A binder at this site on DNA primase has to deal with mixed chemistry. Charged side chains, amides and exposed backbone groups lie beside aromatic and aliphatic ones, so covering the greasy surface also means taking water away from polar groups that then need partners. The binder here is a nanobody. All the structures and binding effects below are computed, and none was measured in an experiment.

Target sequence: MQRLSESQRKSLWAAVSQYRESLPGSPAAEYLASRGLDLGEINQFGLGFVDEPLPGHEMYRGCLSIPYLRYSPWRKWTVATIRFRKLDGSKPKYMTLPGDKPRLFNTVALDGYSKDIAITEGEIDAITAETAGIKTVGVPGATMWRPTWRELFLGYRYVNILADGDEPGLEFAKAVAKTLPNARIIPMPDGEDVNSLVSKQGKSALLERIK

Starting nanobody: EVQLVESGGGVVQPGGSLRLSCAASGFKLRDNPNYWYRQAAGIERELIASIIDYLGTLYVKSVKGRFTISRDNSENTMYLQMNSLRAEDTGLYYCAKPPSSFFSGGIGPEAGKAYWGQGTLVTVSS

In silico complex, binder last:
């Protein structure tokens, strides 16, 4: 992965800070609330709303901003990238920074001391699982799993793949599991994903499924 | 055992000030996000202020510029300084430990559980 310049790191932090300040009371906060996500529970992820875009971010106006935070002993917290989710129903639903490549979301979960780890499709399901206390890494799209990412997961007892309860979700889970001998496919109920299960039936319902 | 104890609430006139305290035990405030919520009658609890070391402070629009969240790590206590109080600030104020964090999370029923204090009542009336 190409190393970010000092200027790029500062620009990404400025964006995260500004958009996070705009989140309370915004359309993005309403969207998150409609998904059952309390701002207090998810505050640590640095989610934001692009009300006044920074230079170069004009196309992201009106989006939920989803920063990809990283931690290391040397640099401490850094921002690897930001993904943006449209709230107006237009396509494409997600946008990335120009030239950005697919990245795993919430890789700080890999720094924990848990014996197990979870994988979801997308950031919202990963955040939802984290509110239930499940260390979880998100893949930024159903077709975005890269087999070389397996190296990050081989040391865990179980890799719980929390799969959407439909055929595309099962296919995603099978593709990931093919590369991971320690994977368990944990499908959600028919027609549900991690977020909808937790919203409808509570965090205990999710925790019970991974026992 | 995780416990959170709020104090410092009371009755105050509009334009007045109060300083709330939240004494935490069973976990370290410095290793977790620190939150203040409030609950007015008939309304769900709402986040009003937070500290996260790597993200800084966050305030909702209705309190920004009037309220200040702070923390004393040696006393494991956080504070909410409330200035220029208004009638709409009346409510029960809670501090909270989130269900998980990057450094203190785990798997199990305890990991998905939020902890709340008993709340401290703030009444702003003339």
């Amino acid at each position: 992965m190409q190393r970010l310049s000092e200027s790029q790191r500062k620009s990404l932090w400025a964006a995260v800070s500004q958009y996070r300040e705009s989140l309370p009371g915004s359309p993005a906060a309403e969207y998150l609330a409609s998904r059952g996500l309390d701002l207090g529970e998810i505050n640590q992820f640095g989610l934001g709303f692009v009300d006044e875009p920074l230079p170069g971010h004009e196309m992201y106006r009106g989006c939920l901003s989803i920063p990809y935070l990283r931690y290391s002993p040397w640099r401490k917290w850094t921002v690897a990238t930001i993904r943006f989710r449209k709230l107006d129903g237009s396509k494409p639903k997600y946008m990335t920074l120009p030239g950005d490549k697919p990245r795993l979301f919430n890789t700080v979960a890999l720094d924990g001391y848990s014996k197990d780890i979870a994988i979801t499709e997308g950031e919202i399901d990963a955040i939802t699982a984290e509110t239930a206390g499940i260390k979880t890494v998100g893949v930024p799209g159903a077709t975005m799993w890269r087999p070389t990412w397996r190296e990050l997961f081989l040391g865990y007892r179980y890799v719980n793949i929390l799969a959407d309860g439909d055929e595309p979700g099962l296919e995603f889970a099978k593709a990931v599991a093919k590369t991971l001998p320690n994977a368990r496919i944990i499908p959600m109920p028919d027609g549900e994903d991690v977020n909808s299960l937790v919203s409808k039936q509570g965090k205990s319902a999710l925790l019970e499924r991974i026992k | 055992e995780v416990q959170l104890v709020e104090s410092g609430g009371g009755v105050v006139q509009p334009g007045g000030s109060l300083r709330l305290s939240c004494a935490a035990s069973g976990f370290k405030l410095r290793d977790n996000p620190n939150y203040w919520y409030r609950q007015a009658a008939g309304i769900e609890r709402e986040l009003i202020a937070s500290i996260i070391d790597y993200l800084g402070t966050l305030y909702v629009k209705s309190v920004k510029g009037r309220f200040t969240i702070s923390r004393d790590n040696s006393e494991n206590t956080m504070y909410l300084q409330m200035n220029s109080l208004r009638a709409e600030d009346t409510g029960l104020y809670y501090c909270a430990k989130p269900p998980s964090s990057f450094f203190s999370g785990g798997i199990g029923p305890e990991a998905g559980k939020a902890y709340w204090g008993q709340g401290t009542l703030v009444t702003v009336s003339s």

Numbering is sequential along each chain and follows no antibody scheme. In the starting model, the binder's CDR2 lies across target R20, N43 and Q44, while CDR3 reaches target F45, Y71, W77 and the stretch from E130 to K135. Each trial makes one or more replacements in the template, meaning the best design so far.

Trial 1 is I52Y in CDR2. With the starting template as the baseline, it sharply lowers predicted affinity. The isoleucine rests against target N43 and Q44, whereas the tyrosine variant cannot be placed reliably on the target. A long aromatic side chain may be too much for that space, though there are no new contacts to confirm it. I52 stays.

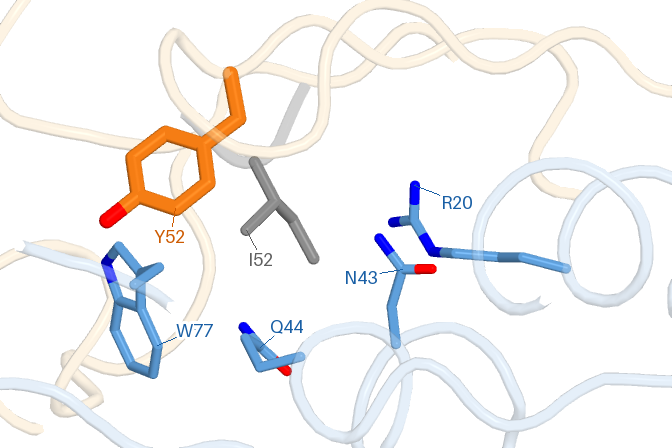
I52Y with target R20, N43, Q44 and W77, showing the old side chain in gray, the new one in orange and target residues in blue. The close-ups each come from a single predicted structure, whose polar contacts are dashed; the discussion ignores those that don't recur across predictions.

Trial 2 is G112T in CDR3, and the computed verdict is stabilizing for binding. The glycine makes a backbone-to-backbone hydrogen bond with target A132. Threonine only grazes A132 and G133, and binder Y37 also loses its hydrogen bond to target D38, so the contacts do not explain the gain. G112T goes into the template.

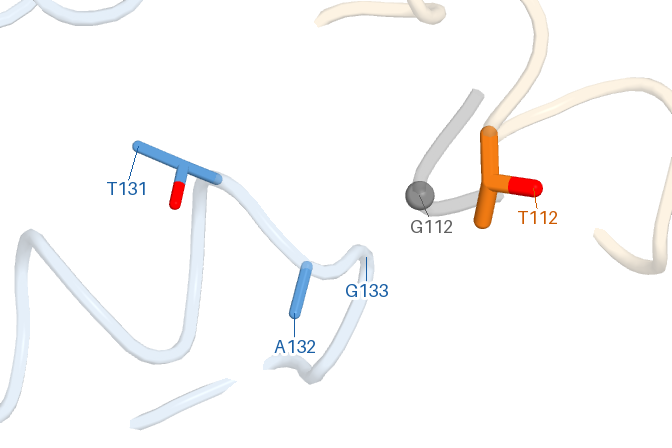
G112T beside target T131, A132 and G133.

Trial 3, L58N in CDR2, appears in the model to impair binding severely. Leucine lies against target R20 and P24, where the arginine's methylene chain and the proline ring offer nonpolar surface. Asparagine is similar in size but polar, and presumably a poor partner for that surface. No dependable bound arrangement emerges, and the template keeps L58.

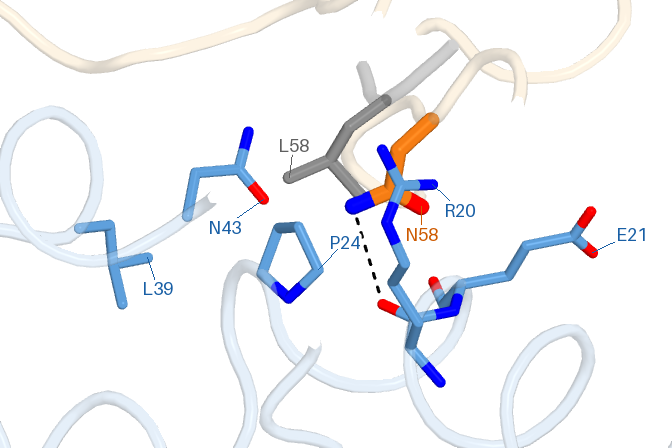
L58N with target R20, E21, P24, L39 and N43.

Trial 4 combines G56E in CDR2 with F102H in CDR3, which probably impairs binding, and by a large predicted margin. G56 only brushes target R20, but F102 nestles among target Q44, F45, W77 and V108. Histidine would put a more polar ring in that largely hydrophobic spot, while glutamate adds bulk and charge where there was no side chain. The variant's placement is uncertain, and neither replacement can be blamed alone. Both are dropped.

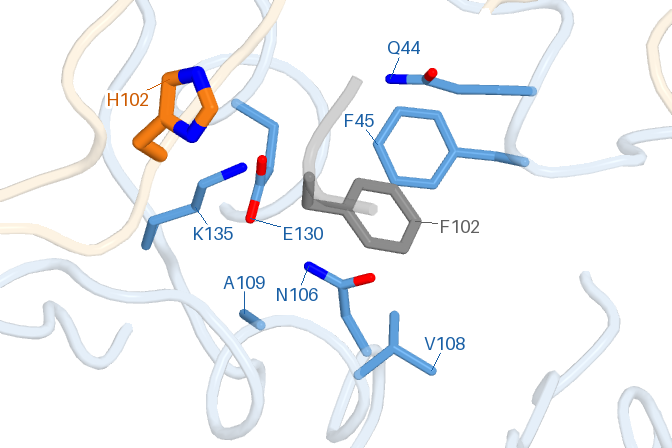
F102H laid onto the earlier design's pose, with target residues including Q44, F45 and V108.

Trial 5, Y54V in CDR2, makes predicted binding much weaker. The tyrosine hydrogen bonds to the backbone of target Q44 and leans on target L69 and W77. Valine has neither the hydroxyl nor the reach of the ring, so it likely fails at both jobs, although the model gives no trustworthy complex to inspect. Y54 is retained.

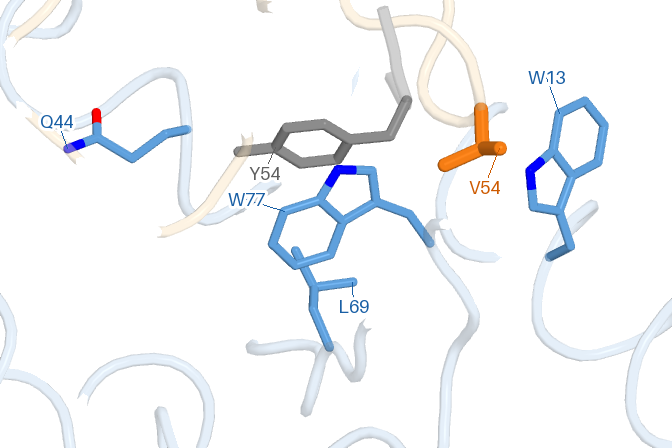
Y54V with target W13, Q44, L69 and W77.

Trial 6 is G56L alone, and there is reason to expect that it makes binding far weaker. The glycine's faint contact with target R20 hardly accounts for that, and the leucine variant has no well-defined docking position. Glycine may permit a CDR2 backbone shape that other residues adopt less easily, or a side chain here may crowd its surroundings. The template is unchanged.

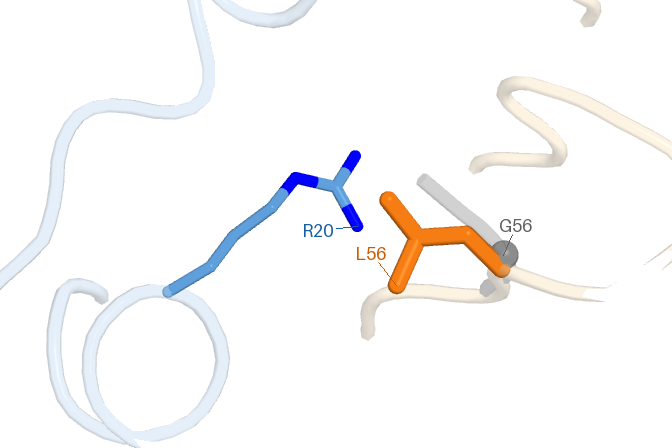
G56L laid onto the earlier design's pose, beside target R20.

Trial 7 is S101L in CDR3. Relative to the template, it greatly raises predicted affinity. Serine makes only glancing contact with target Q44 and K135 in the current model. Leucine packs against Q44 and F45, and its backbone hydrogen bonds to Q44 and K135. A reasonable inference is that the larger nonpolar side chain seats the loop so that its main chain can meet polar partners. Binder P99 also gains a backbone hydrogen bond to Q44, and binder K61 and T112 settle against target P24 and A132, respectively, while binder Y54 loses contact with target L69. S101L is carried forward.

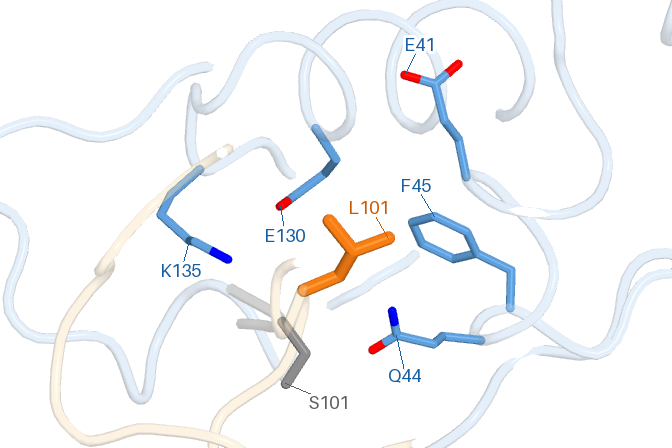
S101L with target E41, Q44, F45, E130 and K135.

Trial 8 is L101T, and the predicted verdict is destabilizing for binding. Threonine keeps the contact with target F45 and the backbone hydrogen bond to target K135, but gives up both the packing and the hydrogen bond at Q44. Binder Y54 regains target L69, evidently without making up the difference. Like serine, threonine seems too small or too polar here, so leucine stays.

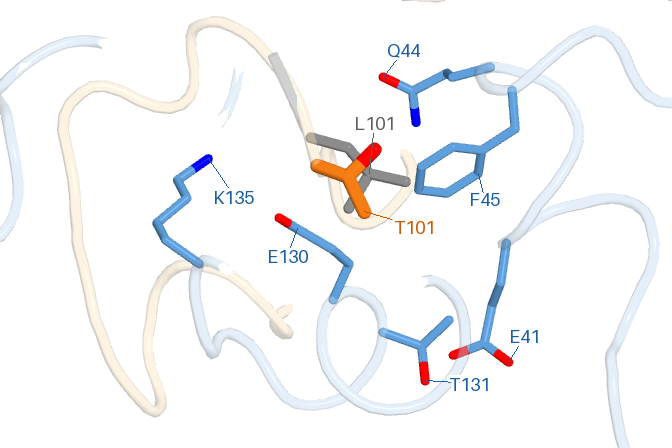
L101T with nearby target residues, including Q44, F45 and K135.

Trial 9 pairs L55R with G56L in CDR2, and appears to impair modelled binding badly. L55 covers target R20, Q44 and G46, and an arginine there would bring a positive charge close to R20. No credible complex is obtained, however, and G56L was already very damaging alone, so the cost of L55R is unknown. Neither is kept.

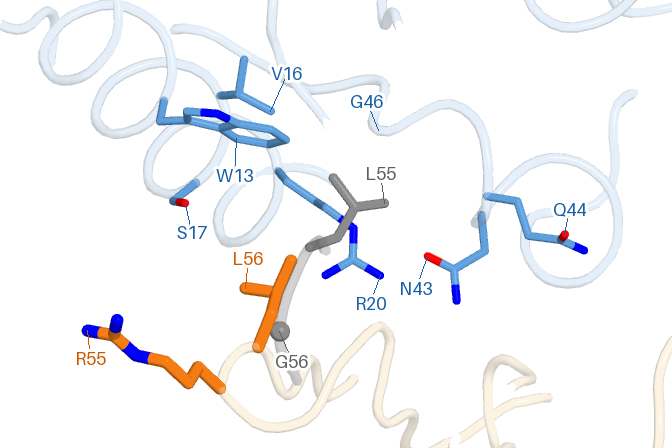
L55R and G56L laid onto the earlier design's pose, with target residues including W13, R20, Q44 and G46.

Trial 10, S104A in CDR3, probably makes no difference to binding, going by the prediction. Neither side chain has a lasting contact with the target, which suggests that the hydroxyl is dispensable. Binder T112 slips off target A132 at little apparent cost. With nothing gained, the template keeps S104.

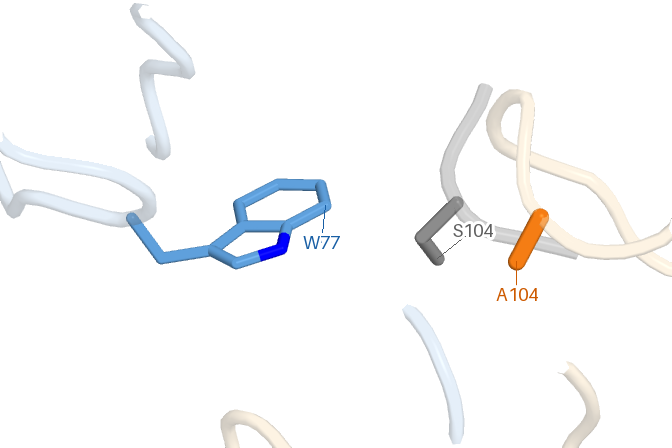
S104A with target W77.

Trial 11, I52H in CDR2 plus I107W in CDR3, makes computed binding far weaker. Histidine just skims target Q44, where isoleucine fitted against both N43 and Q44. Position 107 has no persistent contact before or after. Binder T57 also loses its backbone hydrogen bond to target R20, and binder T112 its packing against target A132. Given I52Y, a ring at position 52 is the natural suspect, but this pair does not isolate it. Both replacements are discarded.

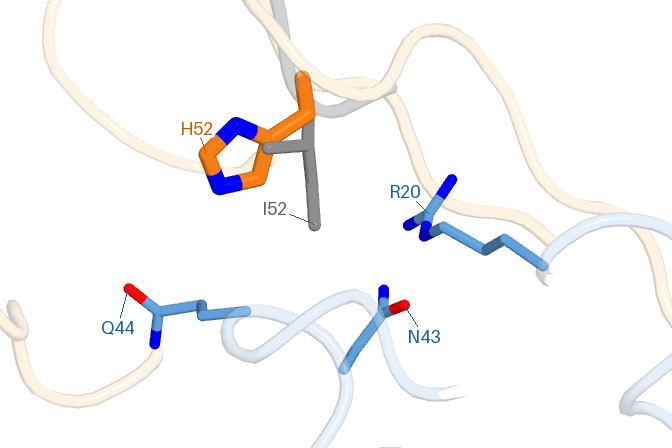
I52H with target R20, N43 and Q44.

Trial 12 combines D31N in CDR1 with I107T in CDR3, and binding is expected to be neither stronger nor weaker. Position 31 makes no stable contact as either acid or amide. T107 lightly touches target S114 and G133, and binder G108 gains a main-chain hydrogen bond with the backbone of G133. An added hydrogen bond need not pay, since it often replaces one made to water. The template stands.

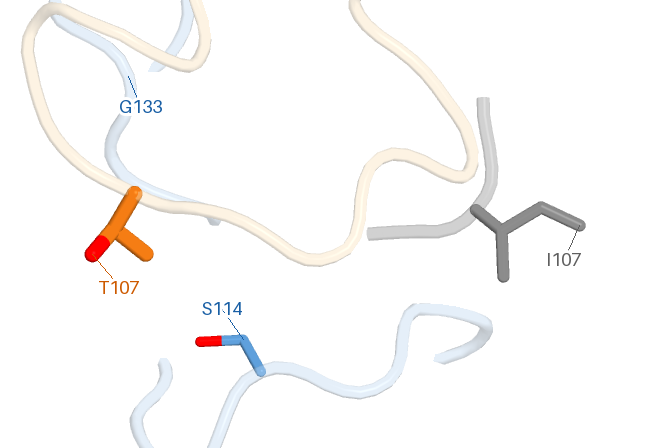
I107T near target S114 and G133, with the old binder laid onto the new pose.

Trial 13 is L58N again, now with L101 present. Against this template, it lowers predicted affinity steeply. This time there is a complex to examine: leucine spans target R20, P24 and L39, while asparagine retains only R20. Binder K61 leaves target P24 and G25, and binder T112 leaves target A132. A new salt bridge between binder K64 and target E21 does not compensate. Both L58N results point to a need for nonpolar coverage here, and L58 stays.

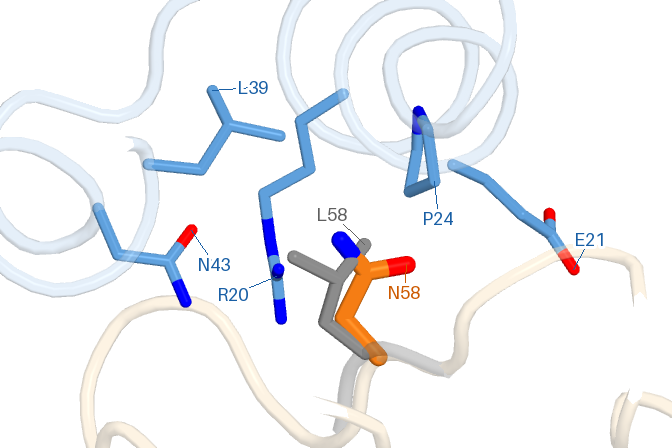
L58N among target R20, E21, P24, L39 and N43.

Trial 14 joins P33V in CDR1 with P98R in CDR3, and the pair is predicted to stabilize binding. Valine sits against target Q44 just as P33 did. R98 lies along target E41, whereas P98 only grazed Q44. A positive side chain plausibly suits that acidic neighbour, although the modelled contact is packing and no salt bridge is assigned. Removing the prolines may also let the loops adjust.

Elsewhere, binder K64 forms a salt bridge with target E21, and binder G108 and T112 hydrogen bond to the backbones of target G133 and T131, respectively. Binder Y35, K61 and T112 lose their respective packing against target N43, P24 and A132. The credit cannot be divided between the replacements, and both enter the template.

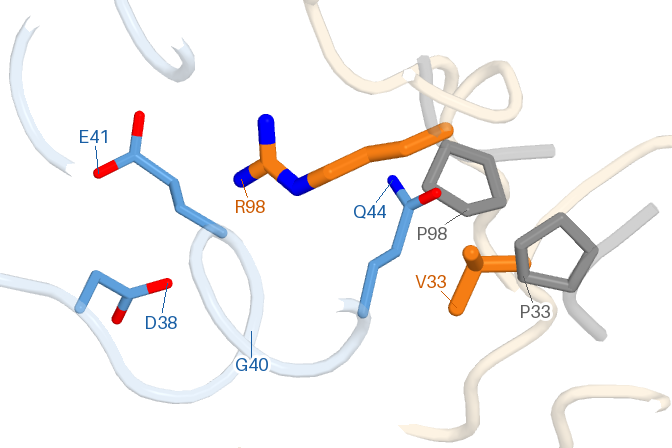
P33V and P98R with target D38, G40, E41 and Q44.

Trial 15, S100L in CDR3, appears to have no real effect on predicted binding. Leucine makes fuller contact with target Q44 than serine does, without a clear benefit. The same replacement at position 101 also reached target F45 and came with backbone hydrogen bonds, which may be why these neighbours respond so differently. S100 remains.

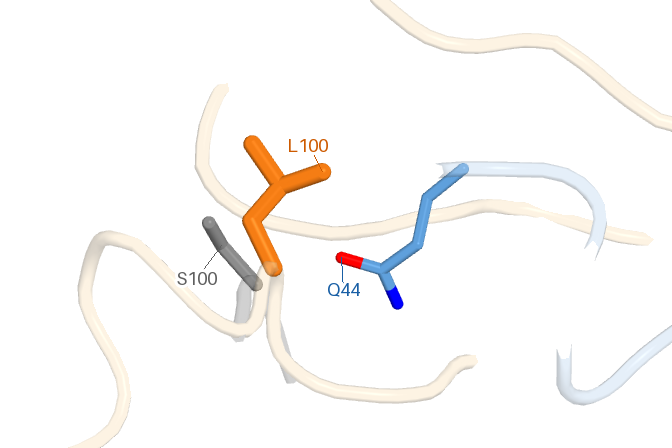
S100L beside target Q44.

Trial 16, I107H, probably leaves binding about where it was, according to the model. Isoleucine is at the fringe of target G133 and L207, and histidine rests more firmly on L207. Meanwhile, the salt bridge from binder K64 to target E21 disappears. These changes may offset each other, or both may be minor. The template keeps I107.

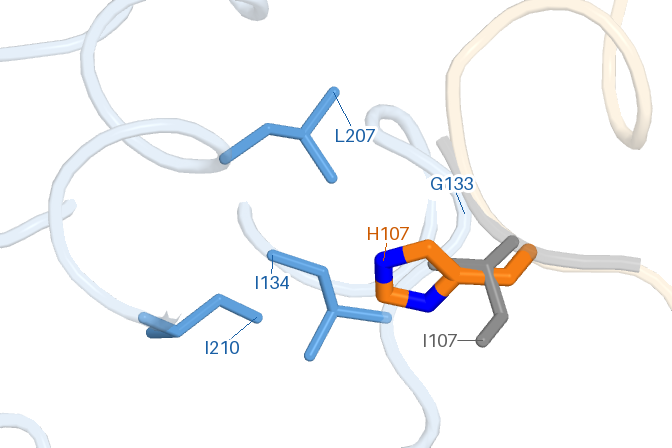
I107H with target G133, I134, L207 and I210.

Trial 17, G56Y in CDR2 with S100Y in CDR3, makes predicted binding weaker. Y56 reaches target S17 and hydrogen bonds through its backbone to target R20, which glycine only brushed. Y100 scarcely meets target Q44, much like serine, and binder K61 loses contact with target G25. The contacts do not readily explain the decline. A cost for losing glycine would fit the other variants at position 56, but S100Y could contribute. Neither is adopted.

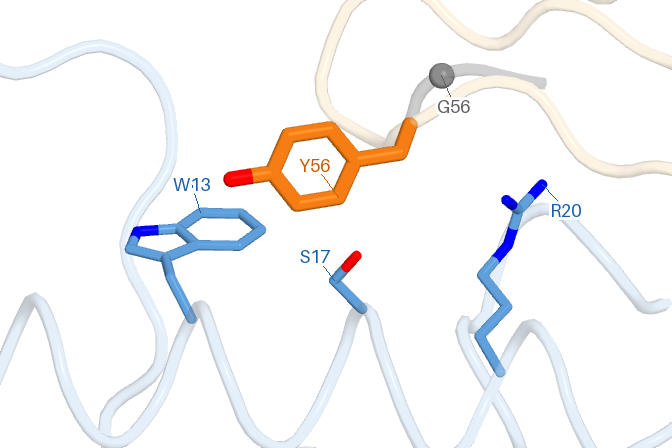
G56Y with target W13, S17 and R20.

Trial 18 is T57V in CDR2, and there is reason to expect essentially unchanged binding. Both residues hydrogen bond to target R20 through the backbone. Exchanging the hydroxyl for a methyl preserves that bond and the branched shape, which likely explains the tolerance. T57 stays.

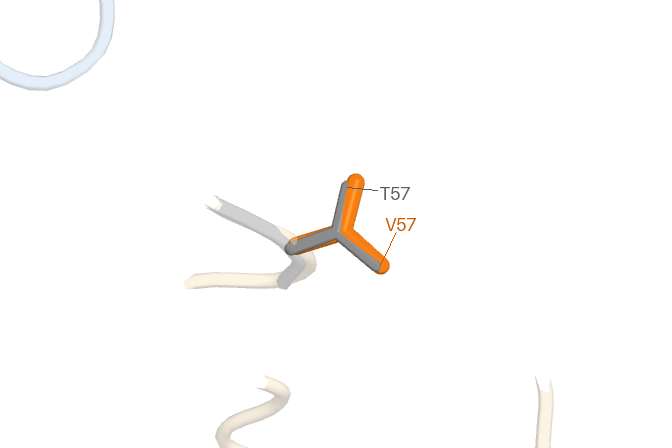
T57V, with no target residue close enough to be drawn.

The best design overall is the template from trial 14, carrying P33V, P98R, S101L and G112T. It is predicted to bind far better than the starting nanobody, and its interface is modelled with confidence.

Final sequence: EVQLVESGGGVVQPGGSLRLSCAASGFKLRDNVNYWYRQAAGIERELIASIIDYLGTLYVKSVKGRFTISRDNSENTMYLQMNSLRAEDTGLYYCAKRPSLFFSGGIGPEATKAYWGQGTLVTVSS

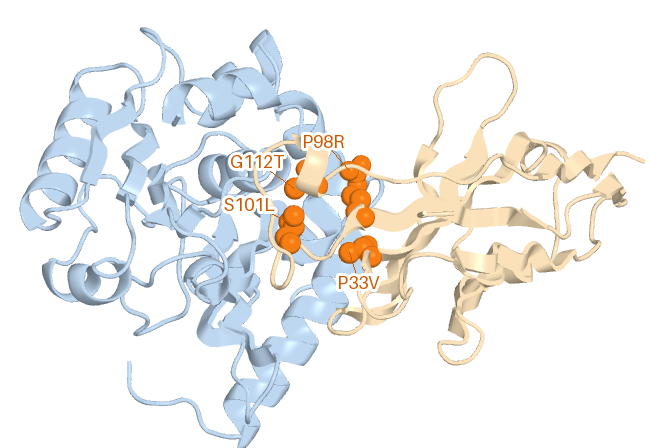
The whole final complex, with the target in pale blue, the binder in pale orange and the side chains of P33V, P98R, S101L and G112T as orange spheres.

For this target, the predictions favor a binder that surrounds target Q44 with close packing while supplying hydrogen bonds. In CDR2, that means a branched aliphatic residue at 52, tyrosine at 54 to reach both target W77 and the Q44 backbone, glycine at 56, and leucine at 58 over target R20 and P24. Binder L55 also covers R20, though it was never replaced alone. In CDR3, the clearest preference is leucine at 101 against target Q44 and F45, next to the binder's aromatic F102 and F103, which meet the hydrophobic surface around target W77. Threonine is favored over glycine at 112, and V33 with R98 is favored as a pair, with the arginine beside target E41.

The predictions argue against rings at binder position 52, shortening Y54 to valine, bulky side chains at 56, and small polar residues at 58 or 101. Positions 31, 57, 100, 104 and 107 each tolerate at least one replacement without a predicted gain, so an extra contact there is weak grounds for making a change.